# Side-chain substitutions in a minibinder against a baseplate J/gp47 family protein

Target sequence: ELLDEVFQTLNADEVRPLTDELTVKACRIINYDVHAKLYLYEGPDAEVVKEASVSAVSDYVRNHHLLGNDITLSGLYAALHQPGVQRVELITPTHSIQVANQEAAWCQSVEVTLGGVDE

Starting minibinder, 73 residues: SFEINMMARPDTATFLIVYFAGGEQIPMTVTMRFRRRAGGEDDEERLRRRRERFRRRTRRRLEELFEEIDRRQ

Structure prediction before any mutation:
């Protein structure tokens, strides 16, 4: 029903020549969350470093809300490992997410915390 | 509300659309395949213009449609 409404709405709008083909299809979303702990070098600017990592990883996940774009652990680590970070503990996802051409990964939440508090 | 992201190839424009209804995701794709005509001078530029017009119109029409559907709820 919804897909048919989308099709009818876009097909009724006469910008397309007769030979062009409009298709509306369901697709699959692979939801995931990013949960990471950062271990920082000592210094007075811990919150600034953390916010840089949050910003970078948030950009990474938004840029991968696309069809056929894998989420790689290496990509997530690279985004999180900003200057001032000693190491990253990536809690989720635990594996790279392979995304087929008719699928898209979708990050539902990003949670980044500072490690070492428990020790 | 909804999110819409476009992926383009030379002959196609594909939108990933995720409509959010009451906490559920309803994902779909919209694809337009633009048919090339014989006599291909400037076809690449014309196709790019057609894709861009299609993109703008699609975004506008879907904004209107999903707002209407939201009002029904």
């Amino acid at each position: 029903e919804l897909l048919d409404e989308v099709f009818q709405t876009l097909n009724a709008d006469e910008v397309r020549p007769l030979t062009d083909e409009l298709t509306v299809k369901a697709c699959r979303i692979i939801n995931y969350d990013v949960h990471a702990k950062l271990y920082l070098y000592e210094g007075p600017d811990a919150e600034v470093v953390k916010e840089a990592s949050v910003s970078a990883v948030s950009d990474y996940v938004r840029n991968h809300h696309l069809l056929g774009n894998d989420i790689t652990l290496s990509g997530l680590y690279a985004a999180l490992h900003q200057p001032g970070v000693q190491r990253v503990e990536l809690i989720t996802p635990t594996h790279s997410i392979q995304v087929a051409n008719q699928e898209a990964a979708w990050c539902q939440s990003v949670e980044v915390t500072l490690g070492g508090v428990d020790e | 509300s909804f999110e819409i992201n476009m992926m383009a190839r030379p002959d196609t424009a594909t939108f990933l659309i995720v409509y959010f209804a009451g906490g559920e995701q309803i994902p779909m794709t919209v694809t337009m395949r633009f048919r090339r005509r014989a006599g291909g001078e400037d076809d690449e530029e014309r196709l790019r213009r057609r894709r861009e017009r299609f993109r703008r119109r699609t975004r506008r029409r879907l904004e209107e449609l999903f707002e209407e559907i939201d009002r029904r709820q």

The target was a baseplate J/gp47 family protein from *Aestuariirhabdus haliotis*, possibly a single domain of it. The site centred on a target strand running from Asp20 to Ala26, which paired with the binder's third strand. On one side, the target's N-terminal helical region presented Leu2, Val6 and Leu10 to the binder's helix and third strand. On the other, target Leu66, Leu67, Ala104 and Trp106 met the binder's first two strands.

Nothing was measured in the laboratory: all structures and outcomes came from computational prediction. Each variant was built on, and compared with, the best design so far, called the current lead. All substitutions refer to the binder.

## 1. Q25N+R35W

Q25N+R35W underperformed the starting design in silico. In the third strand, the shorter Asn25 lost the hydrogen bond that Gln25 had made to target Asn31. In the loop, Trp35 kept arginine's contacts with target Thr19 and Asp20 and added a hydrogen bond to the Thr19 backbone. The lost reach at position 25 may have mattered, but the two effects were not separated.

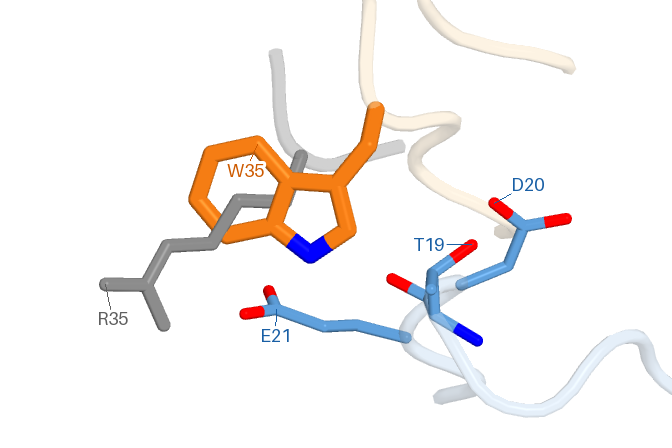
R35W beside target Thr19, Asp20 and Glu21, with the old side chain in gray, the new one in orange and target residues in blue. These views use one predicted model apiece and draw its polar contacts as dashes; a bond that most other predictions lack is treated as absent in the text.

## 2. M32Q+R35E+L62I

M32Q+R35E+L62I performed on a par with the starting design. Strand residue Met32 had rested against target Arg16 and Asp20 to Leu22, a patch that glutamine only grazed. Glu35 lost the backbone hydrogen bond to target Asp20, and helical Ile62 retained target Leu10 but not Val6. These contacts were either dispensable or offset by something they did not reveal.

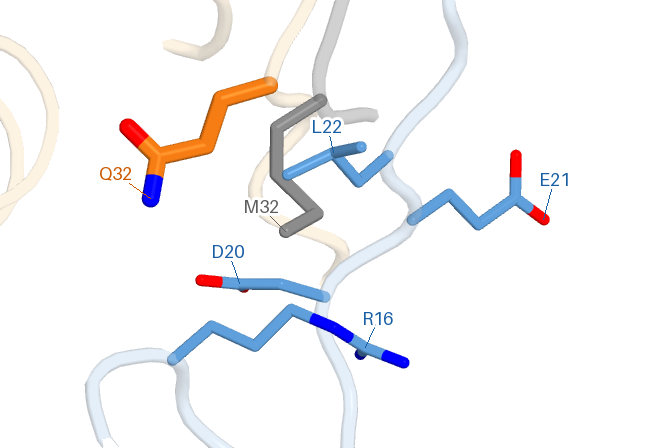
M32Q with target Arg16, Asp20, Glu21 and Leu22.

## 3. P27Y+T31Y+L62W

P27Y+T31Y+L62W was predicted to diminish binding severely, and no reliable complex emerged. Binder Pro27 had lain against target Cys27 and Ile29, Thr31 had paired with target Thr23, and Leu62 had met target Val6 and Leu10. Three large aromatic side chains may have overcrowded the interface, although none could be blamed individually.

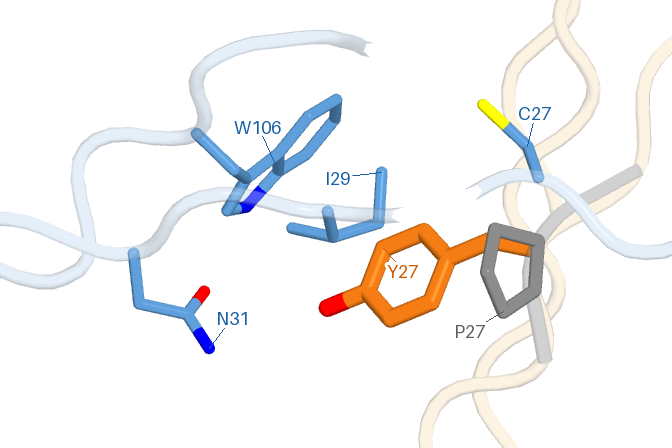
P27Y with target Cys27, Ile29, Asn31 and Trp106.

## 4. P27L

P27L underperformed in silico. Unlike proline, leucine has a backbone NH, and this third-strand position now formed a backbone hydrogen bond with target Cys27 while still touching Cys27 and Ile29. Elsewhere, binder Gln25 gained contact with target Ile29, and binder Tyr19 left target Leu2. The contacts did not readily explain the decline, though leucine's bulk may have carried a cost.

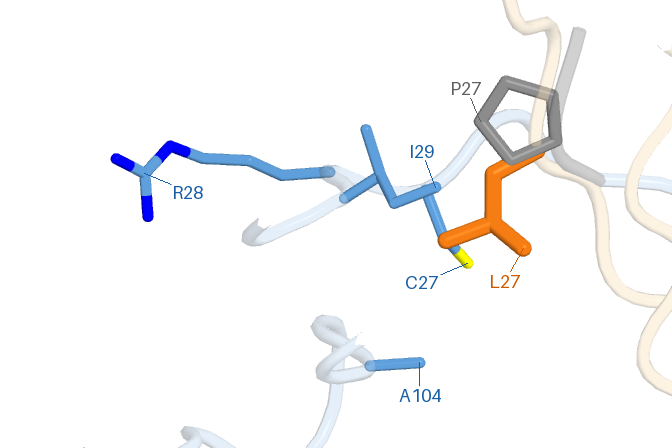
P27L with target Cys27, Arg28, Ile29 and Ala104.

## 5. R33K

R33K left predicted binding essentially unchanged. Lysine preserved the strand's backbone hydrogen bond with target Glu21 but lost arginine's salt bridge to it, suggesting that the charge pair contributed little here.

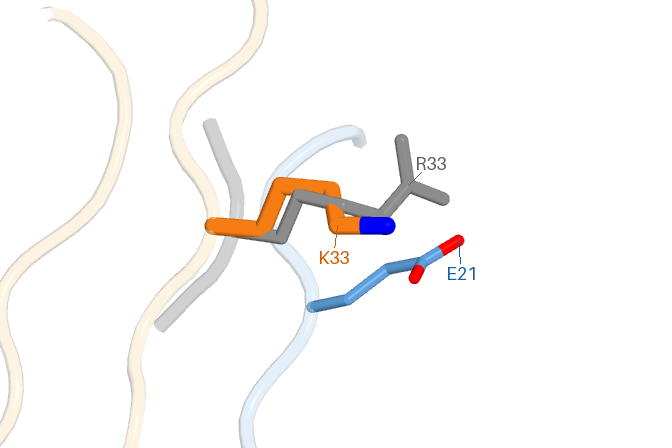
R33K beside target Glu21.

## 6. F66V

F66V was predicted to diminish binding. Phe66 had reached from the binder's helix to target Val6, whereas valine made no persistent contact. Binder Leu62 also lost target Leu10, which binder Arg61 now touched. Valine was probably too short to fill the space between the helices, and it is also a poorer helix former.

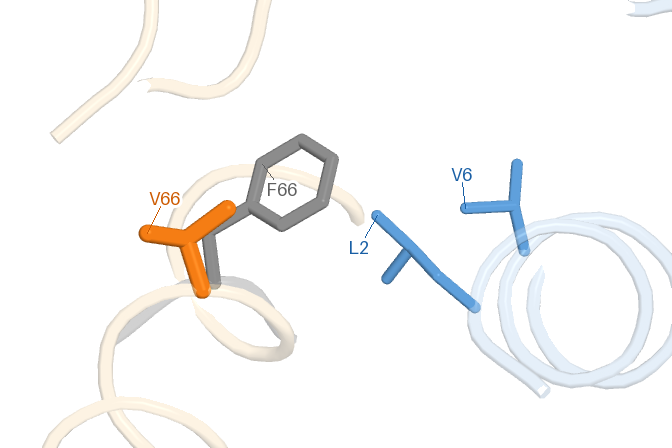
F66V with target Leu2 and Val6.

## 7. T29S+R57Y

T29S+R57Y outperformed the starting design in silico and became the current lead. Ser29 kept the strand pairing with target Lys25 and exchanged threonine's packing against target Cys27 and Leu67 for a hydrogen bond to target Gln102. In the helix, Arg57 had touched target Asp13; Tyr57 instead lay against target Leu10 and Val15 and hydrogen-bonded to the Thr9 backbone. Tyrosine's ring and hydroxyl plausibly suited this mixed surface, but either substitution could have produced the gain.

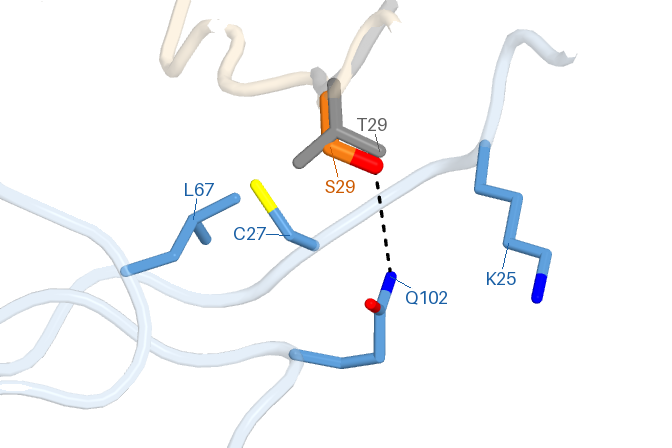
T29S with target Lys25, Cys27, Leu67 and Gln102.

## 8. P27E+Y57F+F66L

P27E+Y57F+F66L underperformed the current lead by a wide margin in silico. Glu27 gained the backbone bond to target Cys27 but lost contact with Arg28 and placed a charge near hydrophobic Ile29. Phe57, lacking the hydroxyl, gave up target Thr9, Leu10 and Val15 for Glu14. Leu66 lost target Val6 and only brushed Leu2. The binder's contacts with target Asn31 and Trp106 also thinned, so the damage may have been spread across the site.

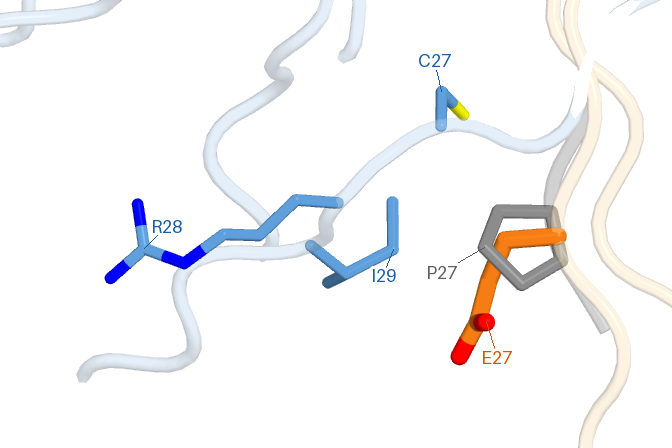
P27E with target Cys27, Arg28 and Ile29.

## 9. M32S+L65H

M32S+L65H was predicted to diminish binding. Of methionine's contacts with target Arg16 and Asp20 to Leu22, Ser32 retained only a faint touch on Glu21. In the helix, His65 formed hydrogen bonds to target Glu5 and Thr9 but lost leucine's packing on Val6. The new polar contacts apparently did not compensate for the hydrophobic surface removed.

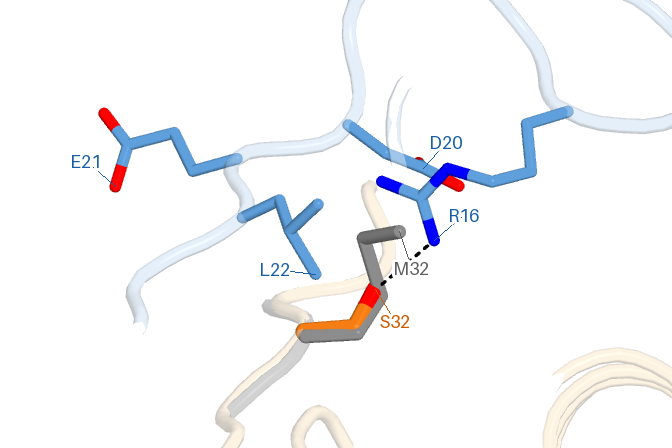
M32S with target Arg16, Asp20, Glu21 and Leu22.

## 10. L16V

L16V underperformed the current lead in silico. From the binder's second strand, Leu16 had spanned target Leu66, Leu67, Ala104 and Trp106. Valine kept the first three but fell short of Trp106. Despite new contacts from neighbouring binder residues, this hydrophobic patch seemed to favor the longer side chain.

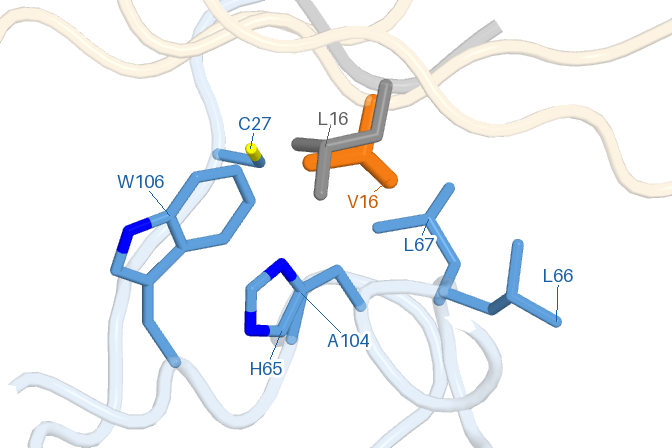
L16V with target Cys27, His65, Leu66, Leu67, Ala104 and Trp106.

## 11. F15T+V30S+I69L

F15T+V30S+I69L sharply diminished predicted binding and yielded no dependable binding mode. Strand residue Phe15 and helical Ile69 had made only marginal target contacts, while third-strand Val30 had packed against target Leu10 and Val24. Serine may have left that hydrophobic surface uncovered, or the substitutions may have disturbed the binder's own fold.

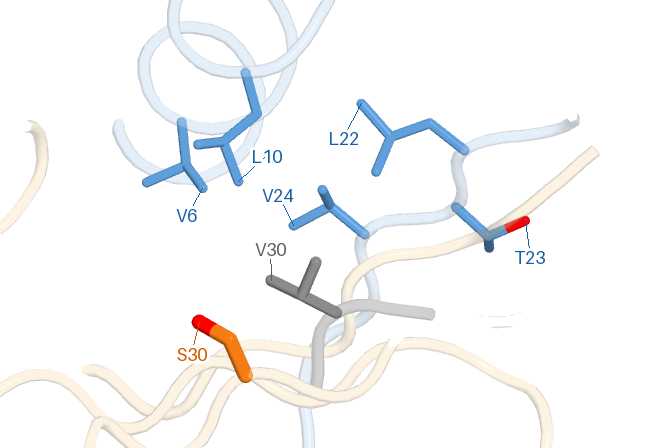
V30S, with the variant laid onto the earlier design's pose, near target Val6, Leu10, Leu22, Thr23 and Val24.

## 12. R60Q

R60Q matched the current lead in silico. Neither arginine nor glutamine at this helical position engaged the target consistently, which probably explained why the charge was dispensable.

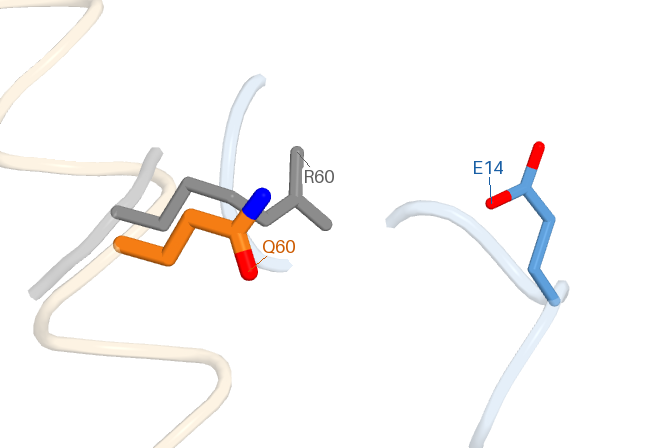
R60Q with target Glu14.

## 13. R33Q

R33Q had no appreciable effect on predicted binding. Glutamine maintained the backbone hydrogen bond with target Glu21, which was arginine's only steady contact in the current lead. As with lysine, the strand pairing appeared to matter more than the side chain.

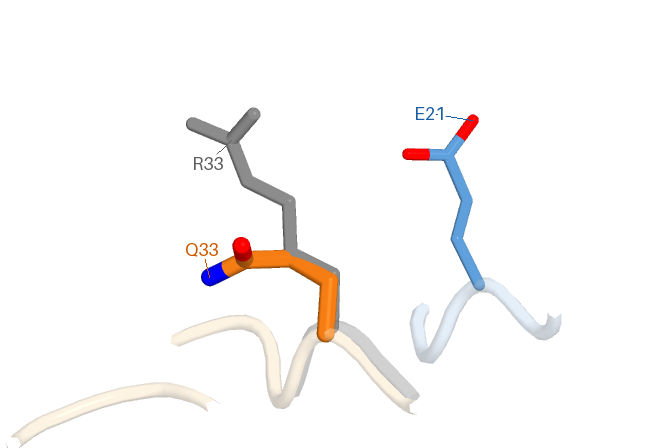
R33Q beside target Glu21.

## 14. M7Q+P10G+M32V

M7Q+P10G+M32V was predicted to boost binding and became the current lead. In the first strand, Gln7 preserved methionine's packing on target Leu66 and Leu67 and added a hydrogen bond to the Leu67 backbone. Loop position 10 stayed clear of the target. Val32, a residue well suited to strands, traded methionine's broad footprint for target Thr19 and Leu22. The gain came even though binder Arg35 and Arg50 lost their bonds to target Asp20, and it could not be assigned to one substitution.

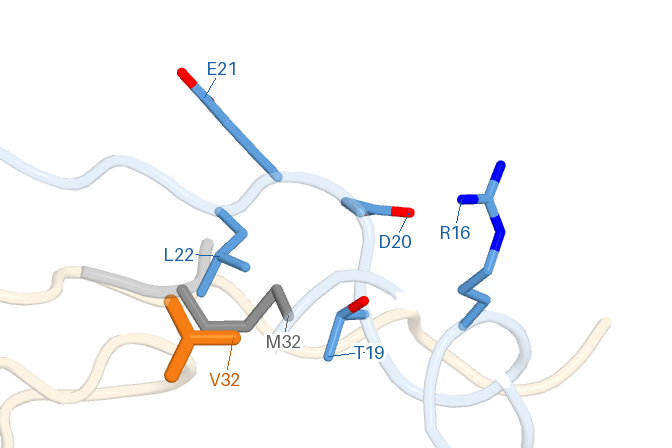
M32V with target Arg16, Thr19, Asp20, Glu21 and Leu22.

## 15. P27G

P27G outperformed the current lead in silico and replaced it. Glycine gave up proline's packing on target Cys27, Arg28 and Ile29 and formed the backbone hydrogen bond with Cys27. Leucine and glutamate had made that bond too, so it was evidently insufficient alone. The absence of a side chain probably let the binder settle closer: its Leu16 now reached target Cys27, and its Val18 reached target Ile29. Binder Tyr57 meanwhile lost its hydrogen bonds to the target backbone.

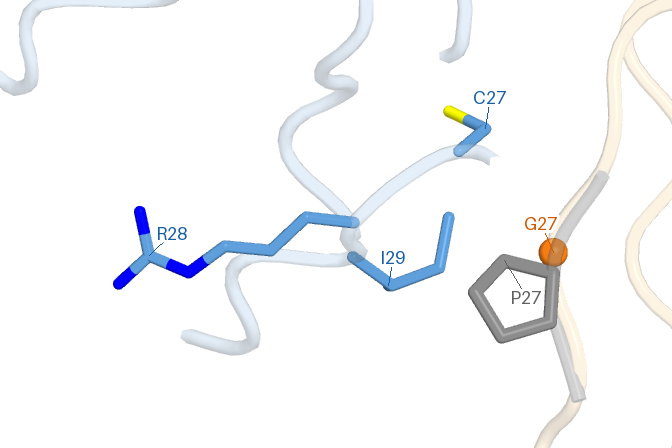
P27G with target Cys27, Arg28 and Ile29.

## 16. V30S+R33K+F54W

V30S+R33K+F54W underperformed the current lead in silico. Ser30 only skimmed target Val24, where valine had packed. Arg33 had by now engaged target Thr19, Asp20 and Glu21, whereas lysine made just a backbone bond to Glu21. In the helix, Trp54 exchanged phenylalanine's packing on target Leu18 and Thr19 for a hydrogen bond to Asp20. V30S had now appeared in two unfavorable variants, but never alone.

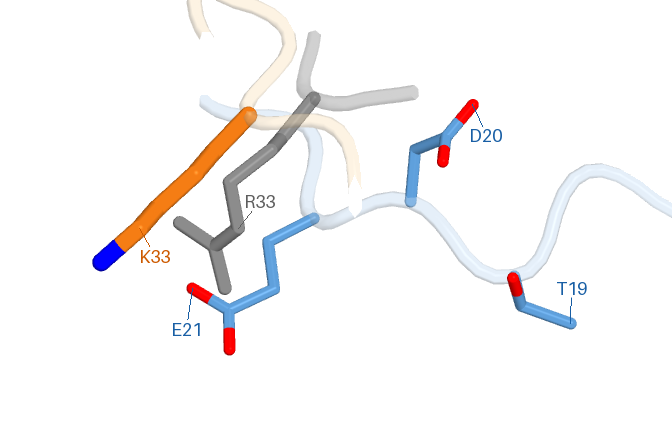
R33K with target Thr19, Asp20 and Glu21.

## 17. G10E+S29T

G10E+S29T was predicted to diminish binding. Glu10, like glycine, made no lasting target contact. Thr29 kept serine's bonds to target Lys25 and Gln102 and regained packing on Cys27 and Leu67, while binder Leu16 lost target Leu67. The extra methyl group may have competed with Leu16, or the binder's loop may have preferred glycine's flexibility.

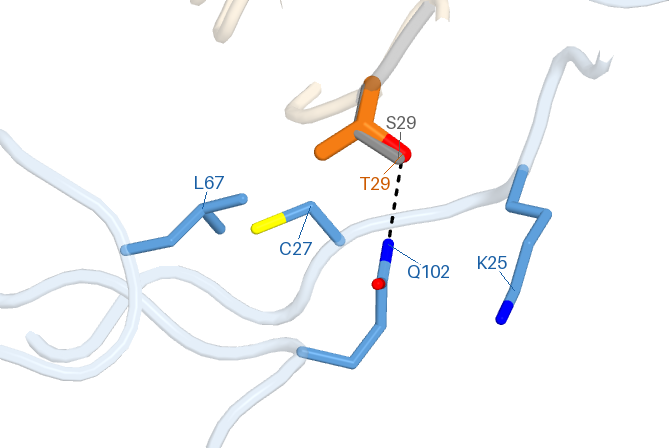
S29T with target Lys25, Cys27, Leu67 and Gln102.

## 18. L62M

L62M underperformed in silico. Methionine extended this helical position's contacts from target Leu10 to Val6 and Thr9. However, binder Val30 lost target Val24, and binder Arg33 lost contacts with target Thr19 and Asp20. The longer side chain may have gained its contacts at the expense of the paired strand.

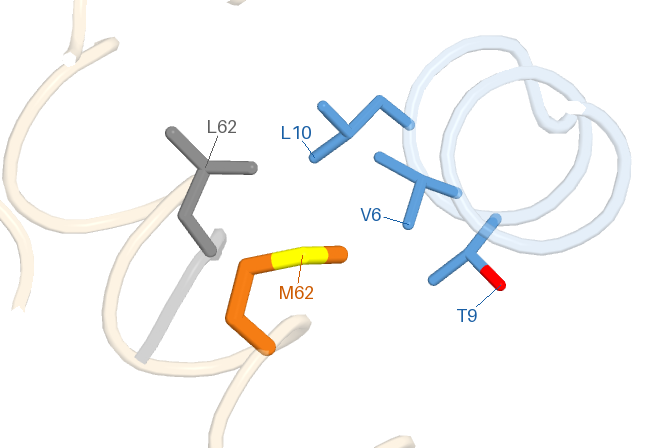
L62M with target Val6, Thr9 and Leu10.

## The final design and what the target favors

The best design was variant 15, which carried M7Q+P10G+P27G+T29S+M32V+R57Y. It far outperformed the starting design in silico, and its interface was predicted with confidence.

Final sequence: SFEINMQARGDTATFLIVYFAGGEQIGMSVTVRFRRRAGGEDDEERLRRRRERFRRYTRRRLEELFEEIDRRQ

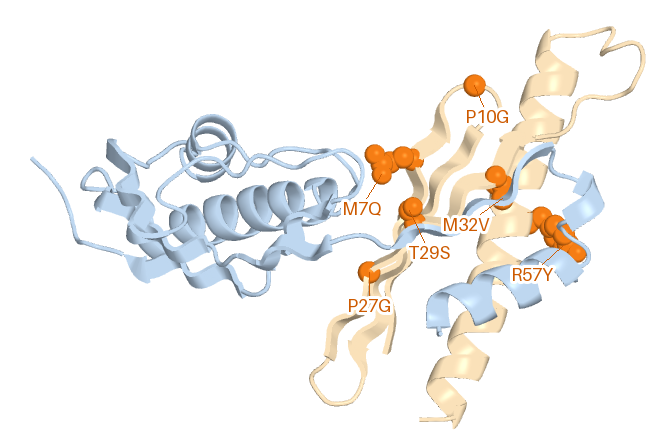
The final complex, with the target in pale blue, the binder in pale orange and side chains that differ from the start as orange spheres.

The predictions favored a binder strand paired closely with the target's, through backbone hydrogen bonds from binder positions 27, 29, 31 and 33. Glycine at 27 was the only single substitution predicted to boost binding. Ser29, bonding to target Gln102, and valine at 30 and 32 were also compatible with this arrangement, although their support came from combined substitutions. Position 33 tolerated lysine or glutamine in the earlier leads.

On either side, the predictions favored hydrophobic side chains of matched size: binder Leu16 over the patch around target Leu66 and Ala104, Leu62 against target Leu10, and Phe66 against target Val6. With less certainty, they favored Tyr57 near target Val15, Leu65 against target Val6, glycine at loop position 10, and glutamines at 7 and 25 reaching the target Leu67 backbone and Asn31.

The predictions disfavored large side chains at binder position 27, shorter ones at 16 or 66, methionine at 62 and, more tentatively, serine at 30 or 32. An added hydrogen bond or contact did not reliably improve predicted binding, particularly when packing was lost elsewhere.